# Substitutions in a minibinder against a NimA-like flavoprotein

Our target is the nitroimidazole reductase NimA-like FMN-containing flavoprotein, of the pyridoxamine 5'-phosphate oxidase superfamily.

Here is the target sequence: MPDRMTRAEREAFLTDVRVGVLAVTSDDPERAPVSAPVWYDYSPETGVTVIMNAKSRKGVAIEAARRFVLVVQSEATPYRYVTVEGPVTEIRSPDTAKDLLPMAIRYLGEDFGSTYTKEWEEAGGSETDLVYVMKPQQWNTADFTNDFA

And here is our starting binder: SRMLNKEEMEEIYKEVIERFDKVVAKVDEETKDQMIFRVLEHTVEKIIKEFKDYRAGKLNKKEIRSLQEKMEIALRLSPKV

Backbone model:
């Protein structure tokens, strides 16, 4: 049986730079849930933030369902994961400096993140993309460190 | 990062184009709408245009550094072959 994470442990795990997997109920009843890797940001005060093209399958599905799940896992041993889900409490236009730039810096570092942000804005990202904020309601965590010791 | 010489710039450009061509060959409608792909596509289009000027000797040092940075991010955003 894996250990469960404490609140501090799961918050640290989400704060570390990891690619998450988003899952959301499909707006098409003949289709399985929409699932894809995403960049995200997390804070206890605001929750889980993602940015994506509003017309993407993910964006359309989130708009319809108004909730999603984020799964984040370690990429090597010891295996650990955090699953967090809840309602989407905010959908808004991105602010380049406040929303996109910090996200890009988180995943790419300051220099590449700044370049990505410039290219994103020139590509029309601020007009095509939305920010989605999810408030965590349910957590499921696992830490297998002691199961492989 | 250090400035690349002309030979190194040509090698990185070739790799940028090769990776992008493979991404485009396999992209579906959902991928075309994803944020990262749209940034990659836009960036590669600029790289192609600017690299012509680079080969012609028309770029100053700041512009060459900017072009190098765009090529490096394009590689970071595209899968290895």
């Amino acid at each position: 049986m894996p250990d469960r994470m404490t609140r501090a442990e799961r918050e640290a795990f989400l704060t570390d730079v990891r690619v998450g997997v988003l899952a959301v109920t499909s707006d098409d009843p003949e289709r399985a849930p929409v699932s894809a890797p995403v960049w995200y940001d997390y804070s206890p005060e605001t929750g889980v933030t993602v940015i994506m093209n509003a017309k993407s399958r993910k964006g359309v599905a989130i708009e319809a369902a108004r909730r999603f799940v984020l799964v984040v896992q370690s990429e090597a041993t010891p295996y650990r994961y955090v699953t967090v889900e809840g309602p989407v409490t905010e959908i808004r236009s991105p602010d380049t400096a406040k929303d996109l730039l910090p996200m890009a810096i988180r995943y790419l570092g300051e220099d590449f993140g700044s370049t990505y942000t410039k290219e994103w804005e020139e590509a029309g990202g601020s007009e095509t993309d939305l920010v989605y904020v999810m408030k965590p309601q349910q957590w499921n965590t696992a830490d297998f460190t002691n199961d492989f010791a | 990062s250090r400035m690349l010489n002309k030979e190194e710039m040509e090698e990185i450009y070739k790799e940028v184009i090769e990776r992008f061509d493979k991404v485009v060959a396999k992209v579906d409608e959902e991928t075309k709408d994803q944020m990262i792909f749209r940034v990659l596509e836009h960036t590669v289009e600029k790289i192609i245009k600017e690299f012509k000027d680079y080969r012609a000797g028309k770029l100053n040092k700041k512009e060459i550094r900017s072009l190098q940075e765009k090529m490096e991010i394009a590689l970071r955003l595209s899968p290895k072959v």

Every structure and binding outcome we discuss is computed rather than measured.

## I73L

The I73L variant of the binder gains a great deal of predicted affinity. Position 73 is on the binder's third helix, where isoleucine rests against the target's F112 and T115. Leucine keeps both and also reaches Y116, while the binder's Q34 picks up a hydrogen bond to target K58. The two side chains are the same size, so shape is the likely explanation: leucine branches farther from the backbone, and it also suits a helix better. This mutant becomes the parent, the design we build on and compare against.

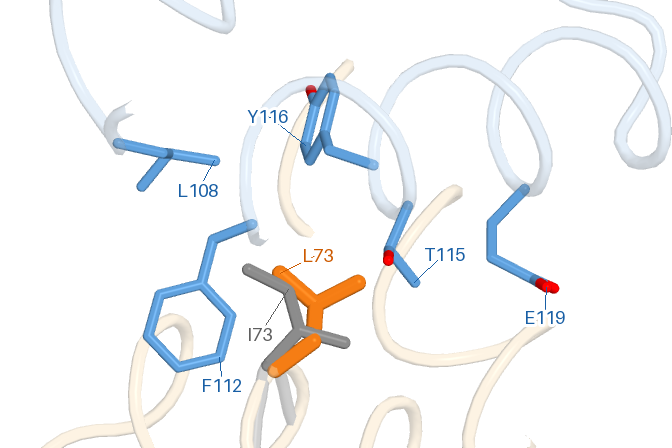
I73L beside target F112, T115 and Y116, with the old side chain in gray, the new one in orange and the target's residues in blue. Each close-up shows one of several predicted models, with close polar atoms joined by dashes; the text counts only contacts that most of the models share.

## D33L

Given D33L, predicted binding to the target drops sharply. In this binder loop, aspartate has a backbone hydrogen bond to target N53 and lies against S56. Leucine only grazes N53 and K55. The binder also loses Q34's hydrogen bond to K58, H42's to E119, and R38's packing against T128. That suggests the loop sits less well in this mutant, with effects spreading into the second helix. We keep the parent.

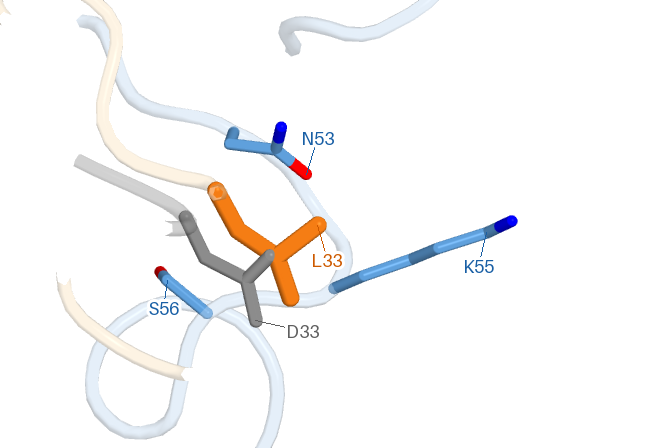
D33L with target residues N53, K55 and S56.

## L73F

Now take L73F. The computed verdict is a large loss. Phenylalanine touches the same target residues as leucine: F112, T115 and Y116. Around it, though, the binder's M35 and I36 gain contact with Y116, and R76 with F112, while V39 and K70 leave target E119 and Q34 loses K58. The bulkier ring plausibly forces the binder into a poorer overall fit. Leucine stays.

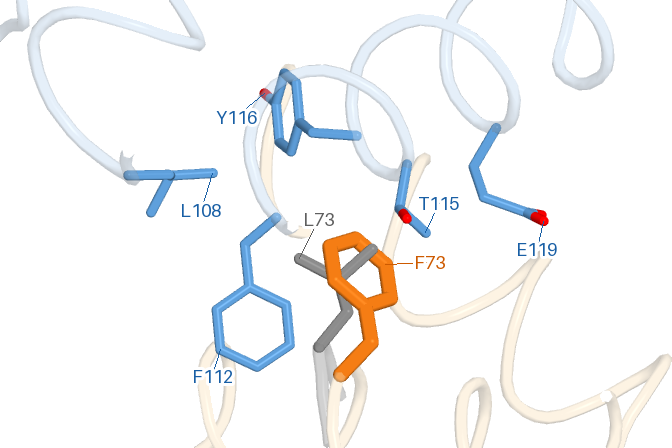
L73F among target residues L108, F112, T115, Y116 and E119.

## Q34D

There is reason to expect that Q34D makes binding stronger. Glutamine in this binder loop offers a hydrogen bond to the target's K58, and aspartate turns that into a salt bridge. A negative charge facing the positive lysine is the natural explanation for the gain. We carry Q34D forward alongside I73L.

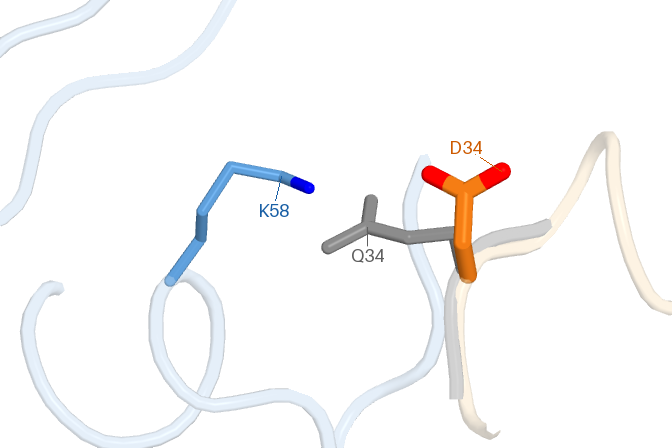
Q34D and the target's K58.

## F51M+R76I

Adding F51M+R76I should make binding little different. Position 51, on the binder's second helix, has no lasting target contact with either side chain. On the third helix, R76 hydrogen-bonds to the backbone of target Y107 and leans on L108; isoleucine touches F112 instead. The binder's L77 also loses L108, while H42 gains a hydrogen bond to target E122. These exchanges may roughly cancel, and we keep neither substitution.

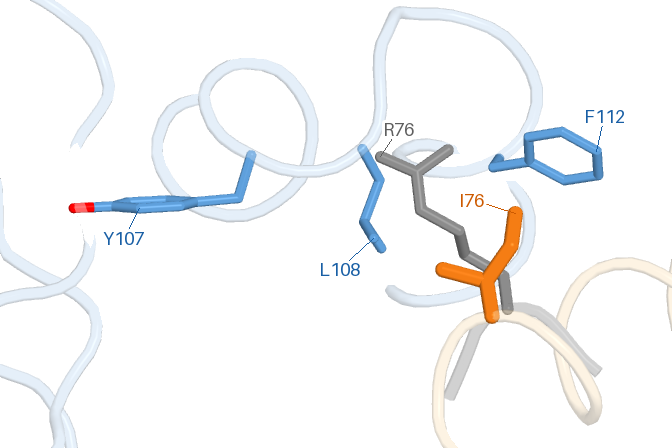
R76I with target residues Y107, L108 and F112.

## D33K+K80M

Following D33K+K80M, the target is predicted to be bound better than by the parent. Lysine at binder position 33 preserves the backbone hydrogen bond to target N53 and the contact with S56. At the end of the third helix, K80 has no stable partner, whereas methionine settles against target L108.

Elsewhere, the binder's E30 trades a salt bridge with target R31 for a hydrogen bond to the backbone of R57. Binder M35 moves from target I51 and D129 to W39, and H42 gains a hydrogen bond to E122. The nonpolar contact at 80 could help, but the substitutions arrive together, so we cannot divide the credit. Both enter the parent.

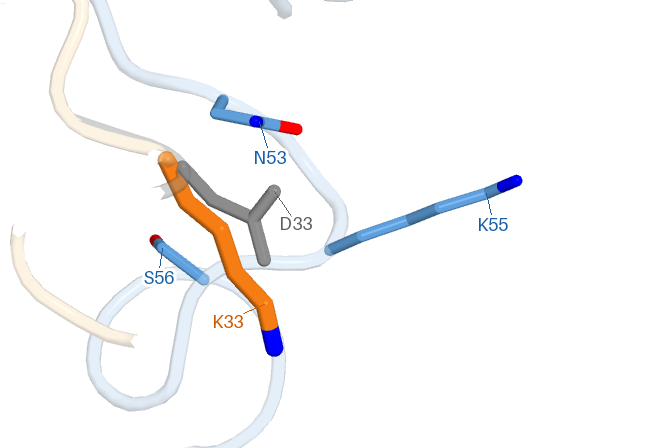
D33K beside the target's N53, K55 and S56.

## M35Q+E69L

The M35Q+E69L mutant roughly keeps its predicted affinity. On the binder's second helix, M35 touches the target tryptophans W39 and W120. Glutamine lies against Y116 and W120 and hydrogen-bonds to Y116 and D129. Position 69, on the third helix, only skims target F112 and T115 as either glutamate or leucine. The new hydrogen bonds may offset lost packing, which includes binder V39 against E119 and M80 against L108. The parent is unchanged.

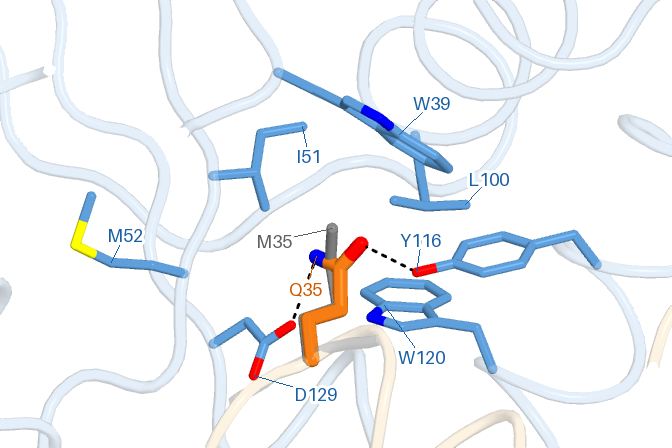
M35Q among target residues including W39, Y116, W120 and D129.

## L73S

With L73S, modelled binding falls steeply. The binder's leucine covers target F112, T115 and Y116, but small, polar serine hardly reaches the first two and misses the tyrosine. Binder V39 also loses E119, and H42 its hydrogen bond to E122. Taking isoleucine, phenylalanine and serine together, we can infer that this site needs a nonpolar side chain of quite particular size and shape. We stay with leucine.

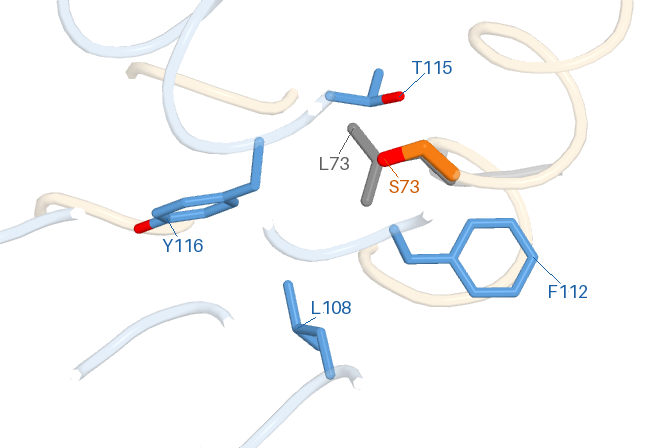
L73S facing target L108, F112, T115 and Y116.

## M80F

For M80F, the predicted verdict is neutral. Methionine at the end of the binder's third helix contacts target L108, while phenylalanine goes to V19 and W39. Meanwhile binder M35 shifts from W39 to I51 and D129. One nonpolar resting place appears to serve about as well as the other, and we retain methionine.

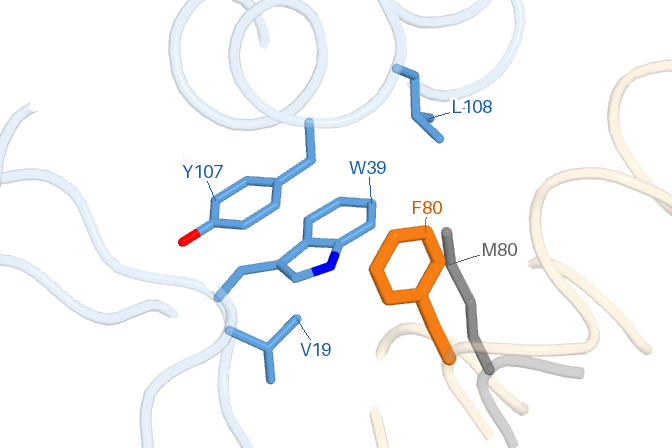
M80F with target residues V19, W39, Y107 and L108.

## K33L

We can expect K33L to make binding neither stronger nor weaker. Leucine keeps the binder loop's backbone hydrogen bond to target N53 and its contact with S56, although the salt bridges from binder D34 to K58 and R38 to D129 disappear.

Remember that leucine here was very costly in the earlier parent, which had Q34 and K80. There the N53 bond broke, and here it survives. So the seating of the loop may matter more than the side chain at 33, though the contacts don't tell us why the two backgrounds differ. K33 stays.

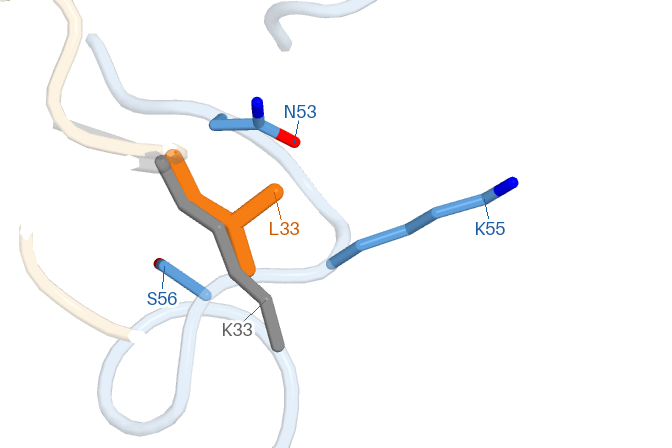
K33L next to target N53, K55 and S56.

## E69Y

Putting E69Y into the binder should leave binding much as it is. Glutamate on the third helix just brushes target F112 and T115, whereas tyrosine makes real contact with F112. Binder M35 adds target I51, and M80 moves from L108 to W39. Since neither this ring nor the earlier mutant containing leucine brings a gain, position 69 looks peripheral. We leave it as glutamate.

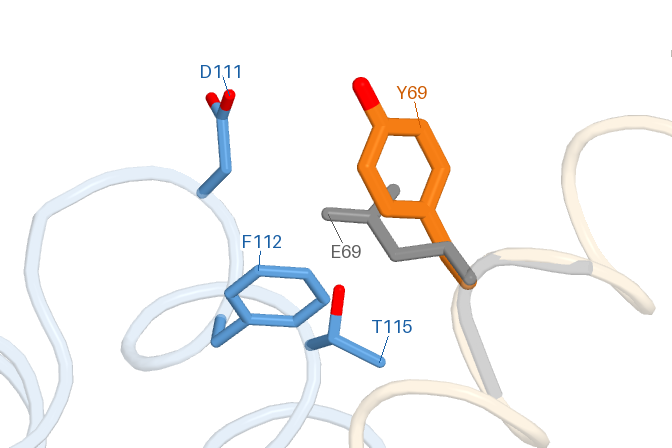
E69Y near the target's D111, F112 and T115.

## M35Q

After M35Q alone, the target should be bound about as well as by the parent. Again the binder's glutamine gives up target W39, keeps W120, rests against Y116 and hydrogen-bonds to Y116 and D129. Binder V39 again loses E119. With E69L out of the picture, this looks like an even trade of nonpolar contact for polar bonds, in a site that offers both. The parent keeps M35.

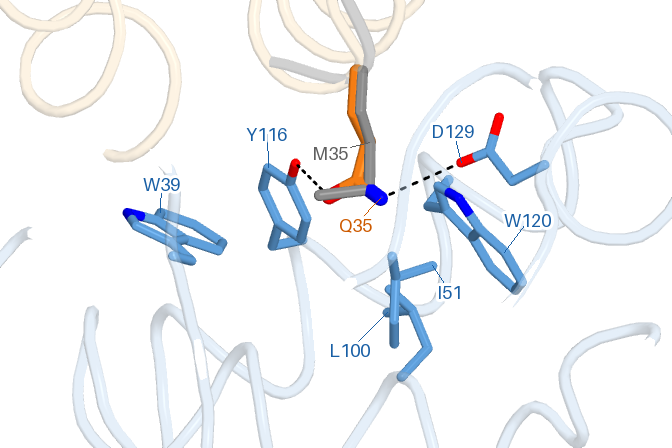
M35Q with target W39, I51, L100, Y116, W120 and D129.

## V39M

The V39M mutant suffers a large loss of predicted affinity. Valine on the binder's second helix sits against target Y116, E119 and W120, and so does methionine. Binder I36 gains Y116, and H42 swaps its hydrogen bond to E122 for one to the backbone of E119. Those changes alone don't explain such a drop. Perhaps the longer side chain crowds a space that compact valine already fills. We keep valine.

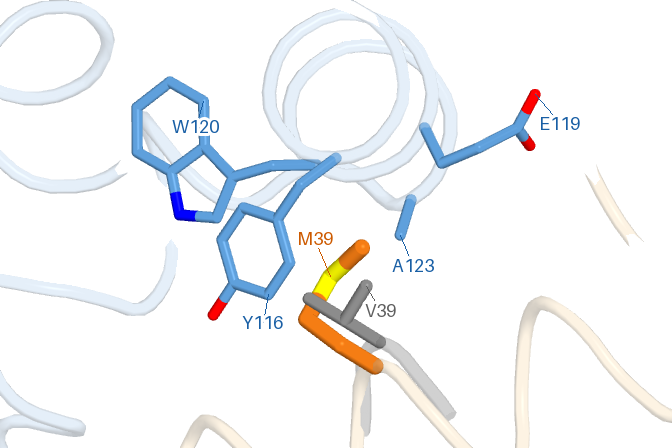
V39M beside target Y116, E119, W120 and A123.

## R76V

Computed binding, given R76V, stays level. In this parent, the arginine on the binder's third helix lies along target L108 and F112, and valine retains only F112. As with the earlier mutant containing isoleucine, neither arginine's length nor its charge seems essential. The substitution is not carried forward.

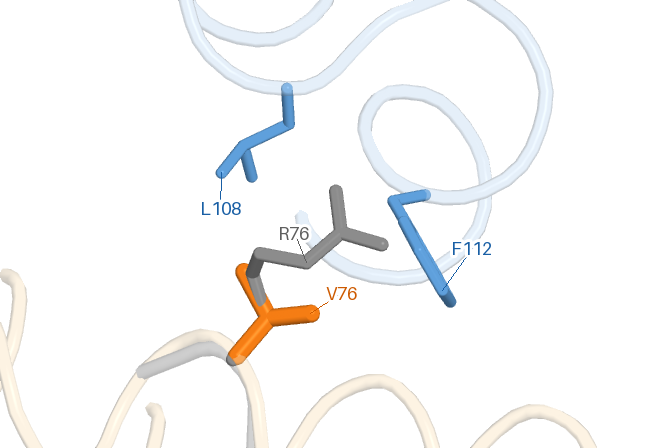
R76V with the target's L108 and F112.

## R38G

We turn to R38G, and the computed verdict is neutral. Arginine on the binder's second helix touches and hydrogen-bonds to target T128 and forms a salt bridge with D129. Glycine loses all of that, leaving a faint contact with A123. Binder D34 also loses its bridge to K58, while M35 gains target I51 and D129. Arginine's polar contacts may be worth little once we allow for competition from water, or the new packing may compensate. R38 remains.

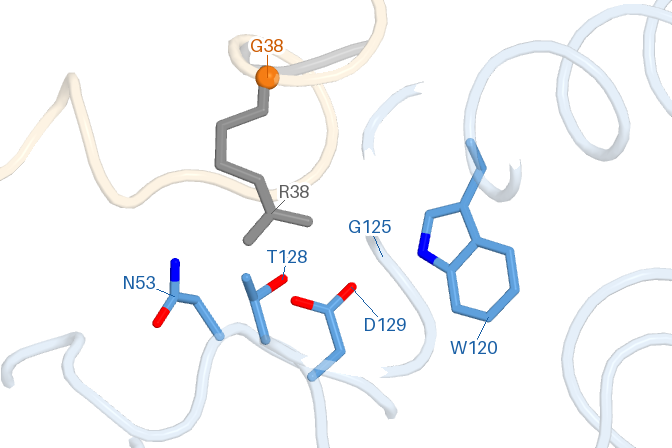
R38G among target residues including G125, T128 and D129.

## M35L+V39W

There is reason to expect that M35L+V39W makes binding far weaker. In the parent's second helix, M35 meets target W39 and W120, and V39 meets target Y116, E119 and W120. The mutant cannot be placed reliably on the target, so we have no new contacts to read. An oversized tryptophan at binder position 39 would agree with the V39M result, but M35L may contribute too. We take neither.

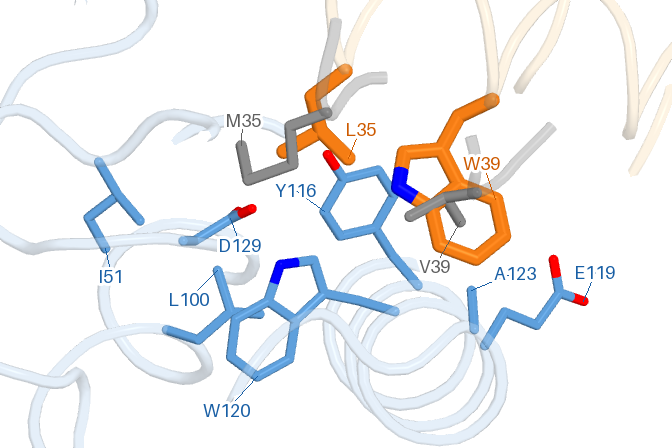
M35L+V39W with target residues including Y116, E119 and W120.

## E72D+R76K

Adding E72D+R76K should make no real difference to binding. Both substitutions shorten a side chain on the binder's third helix while preserving its charge. Position 72 still touches target F112, and 76 still touches L108 and F112. Binder M80 gains target W39, while V39 loses E119 and H42 loses its hydrogen bond to E122. These conservative changes appear to be tolerated, and the parent stands.

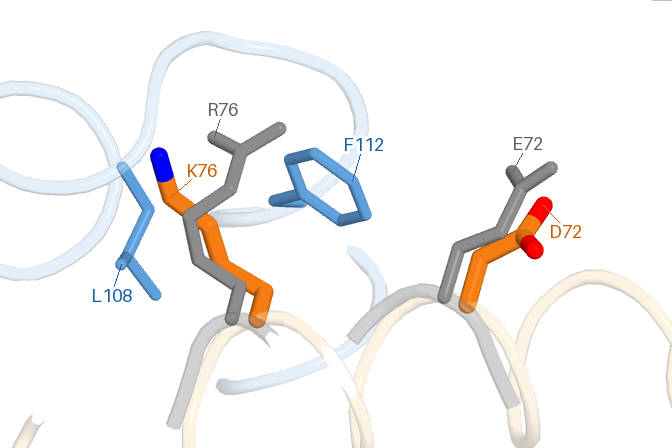
E72D+R76K beside target L108 and F112.

## D33K+Q34D+I73L+K80M

Our best design overall carries these four substitutions. It is predicted to bind far better than the start, and its interface is modelled with confidence.

Here is its sequence: SRMLNKEEMEEIYKEVIERFDKVVAKVDEETKKDMIFRVLEHTVEKIIKEFKDYRAGKLNKKEIRSLQEKMELALRLSPMV

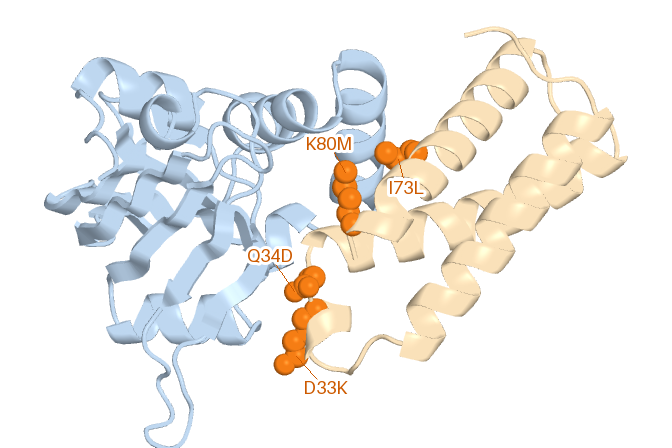
The whole final complex, with the target in pale blue, the binder in pale orange and the side chains that differ from the start as orange spheres.

So what does this target want from a binder? Above all, the predictions favor a close fit against the helical surface bearing target F112, T115, Y116, E119 and W120. That means leucine at binder position 73 and compact valine at 39. They disfavor isoleucine, phenylalanine or serine at 73, and methionine, probably also tryptophan, at 39.

In the binder's loop, they favor aspartate at 34, opposite target K58, and a residue at 33 that preserves the backbone hydrogen bond to N53. Leucine at 33 is risky, because its effect depends on the rest of the sequence. Lysine at 33 and methionine at 80 are favored as a pair, and phenylalanine serves about equally at 80. The binder's H42 and K46 face the acidic target residues E119 and E122, though no mutant tests them directly.

Binder positions 35, 38, 69, 72 and 76 leave more freedom, each accepting at least one alternative with little predicted change. Extra contacts there need not bring a gain, so the predictions favor first securing the fit at 39 and 73, then seating the loop with a negative charge facing K58.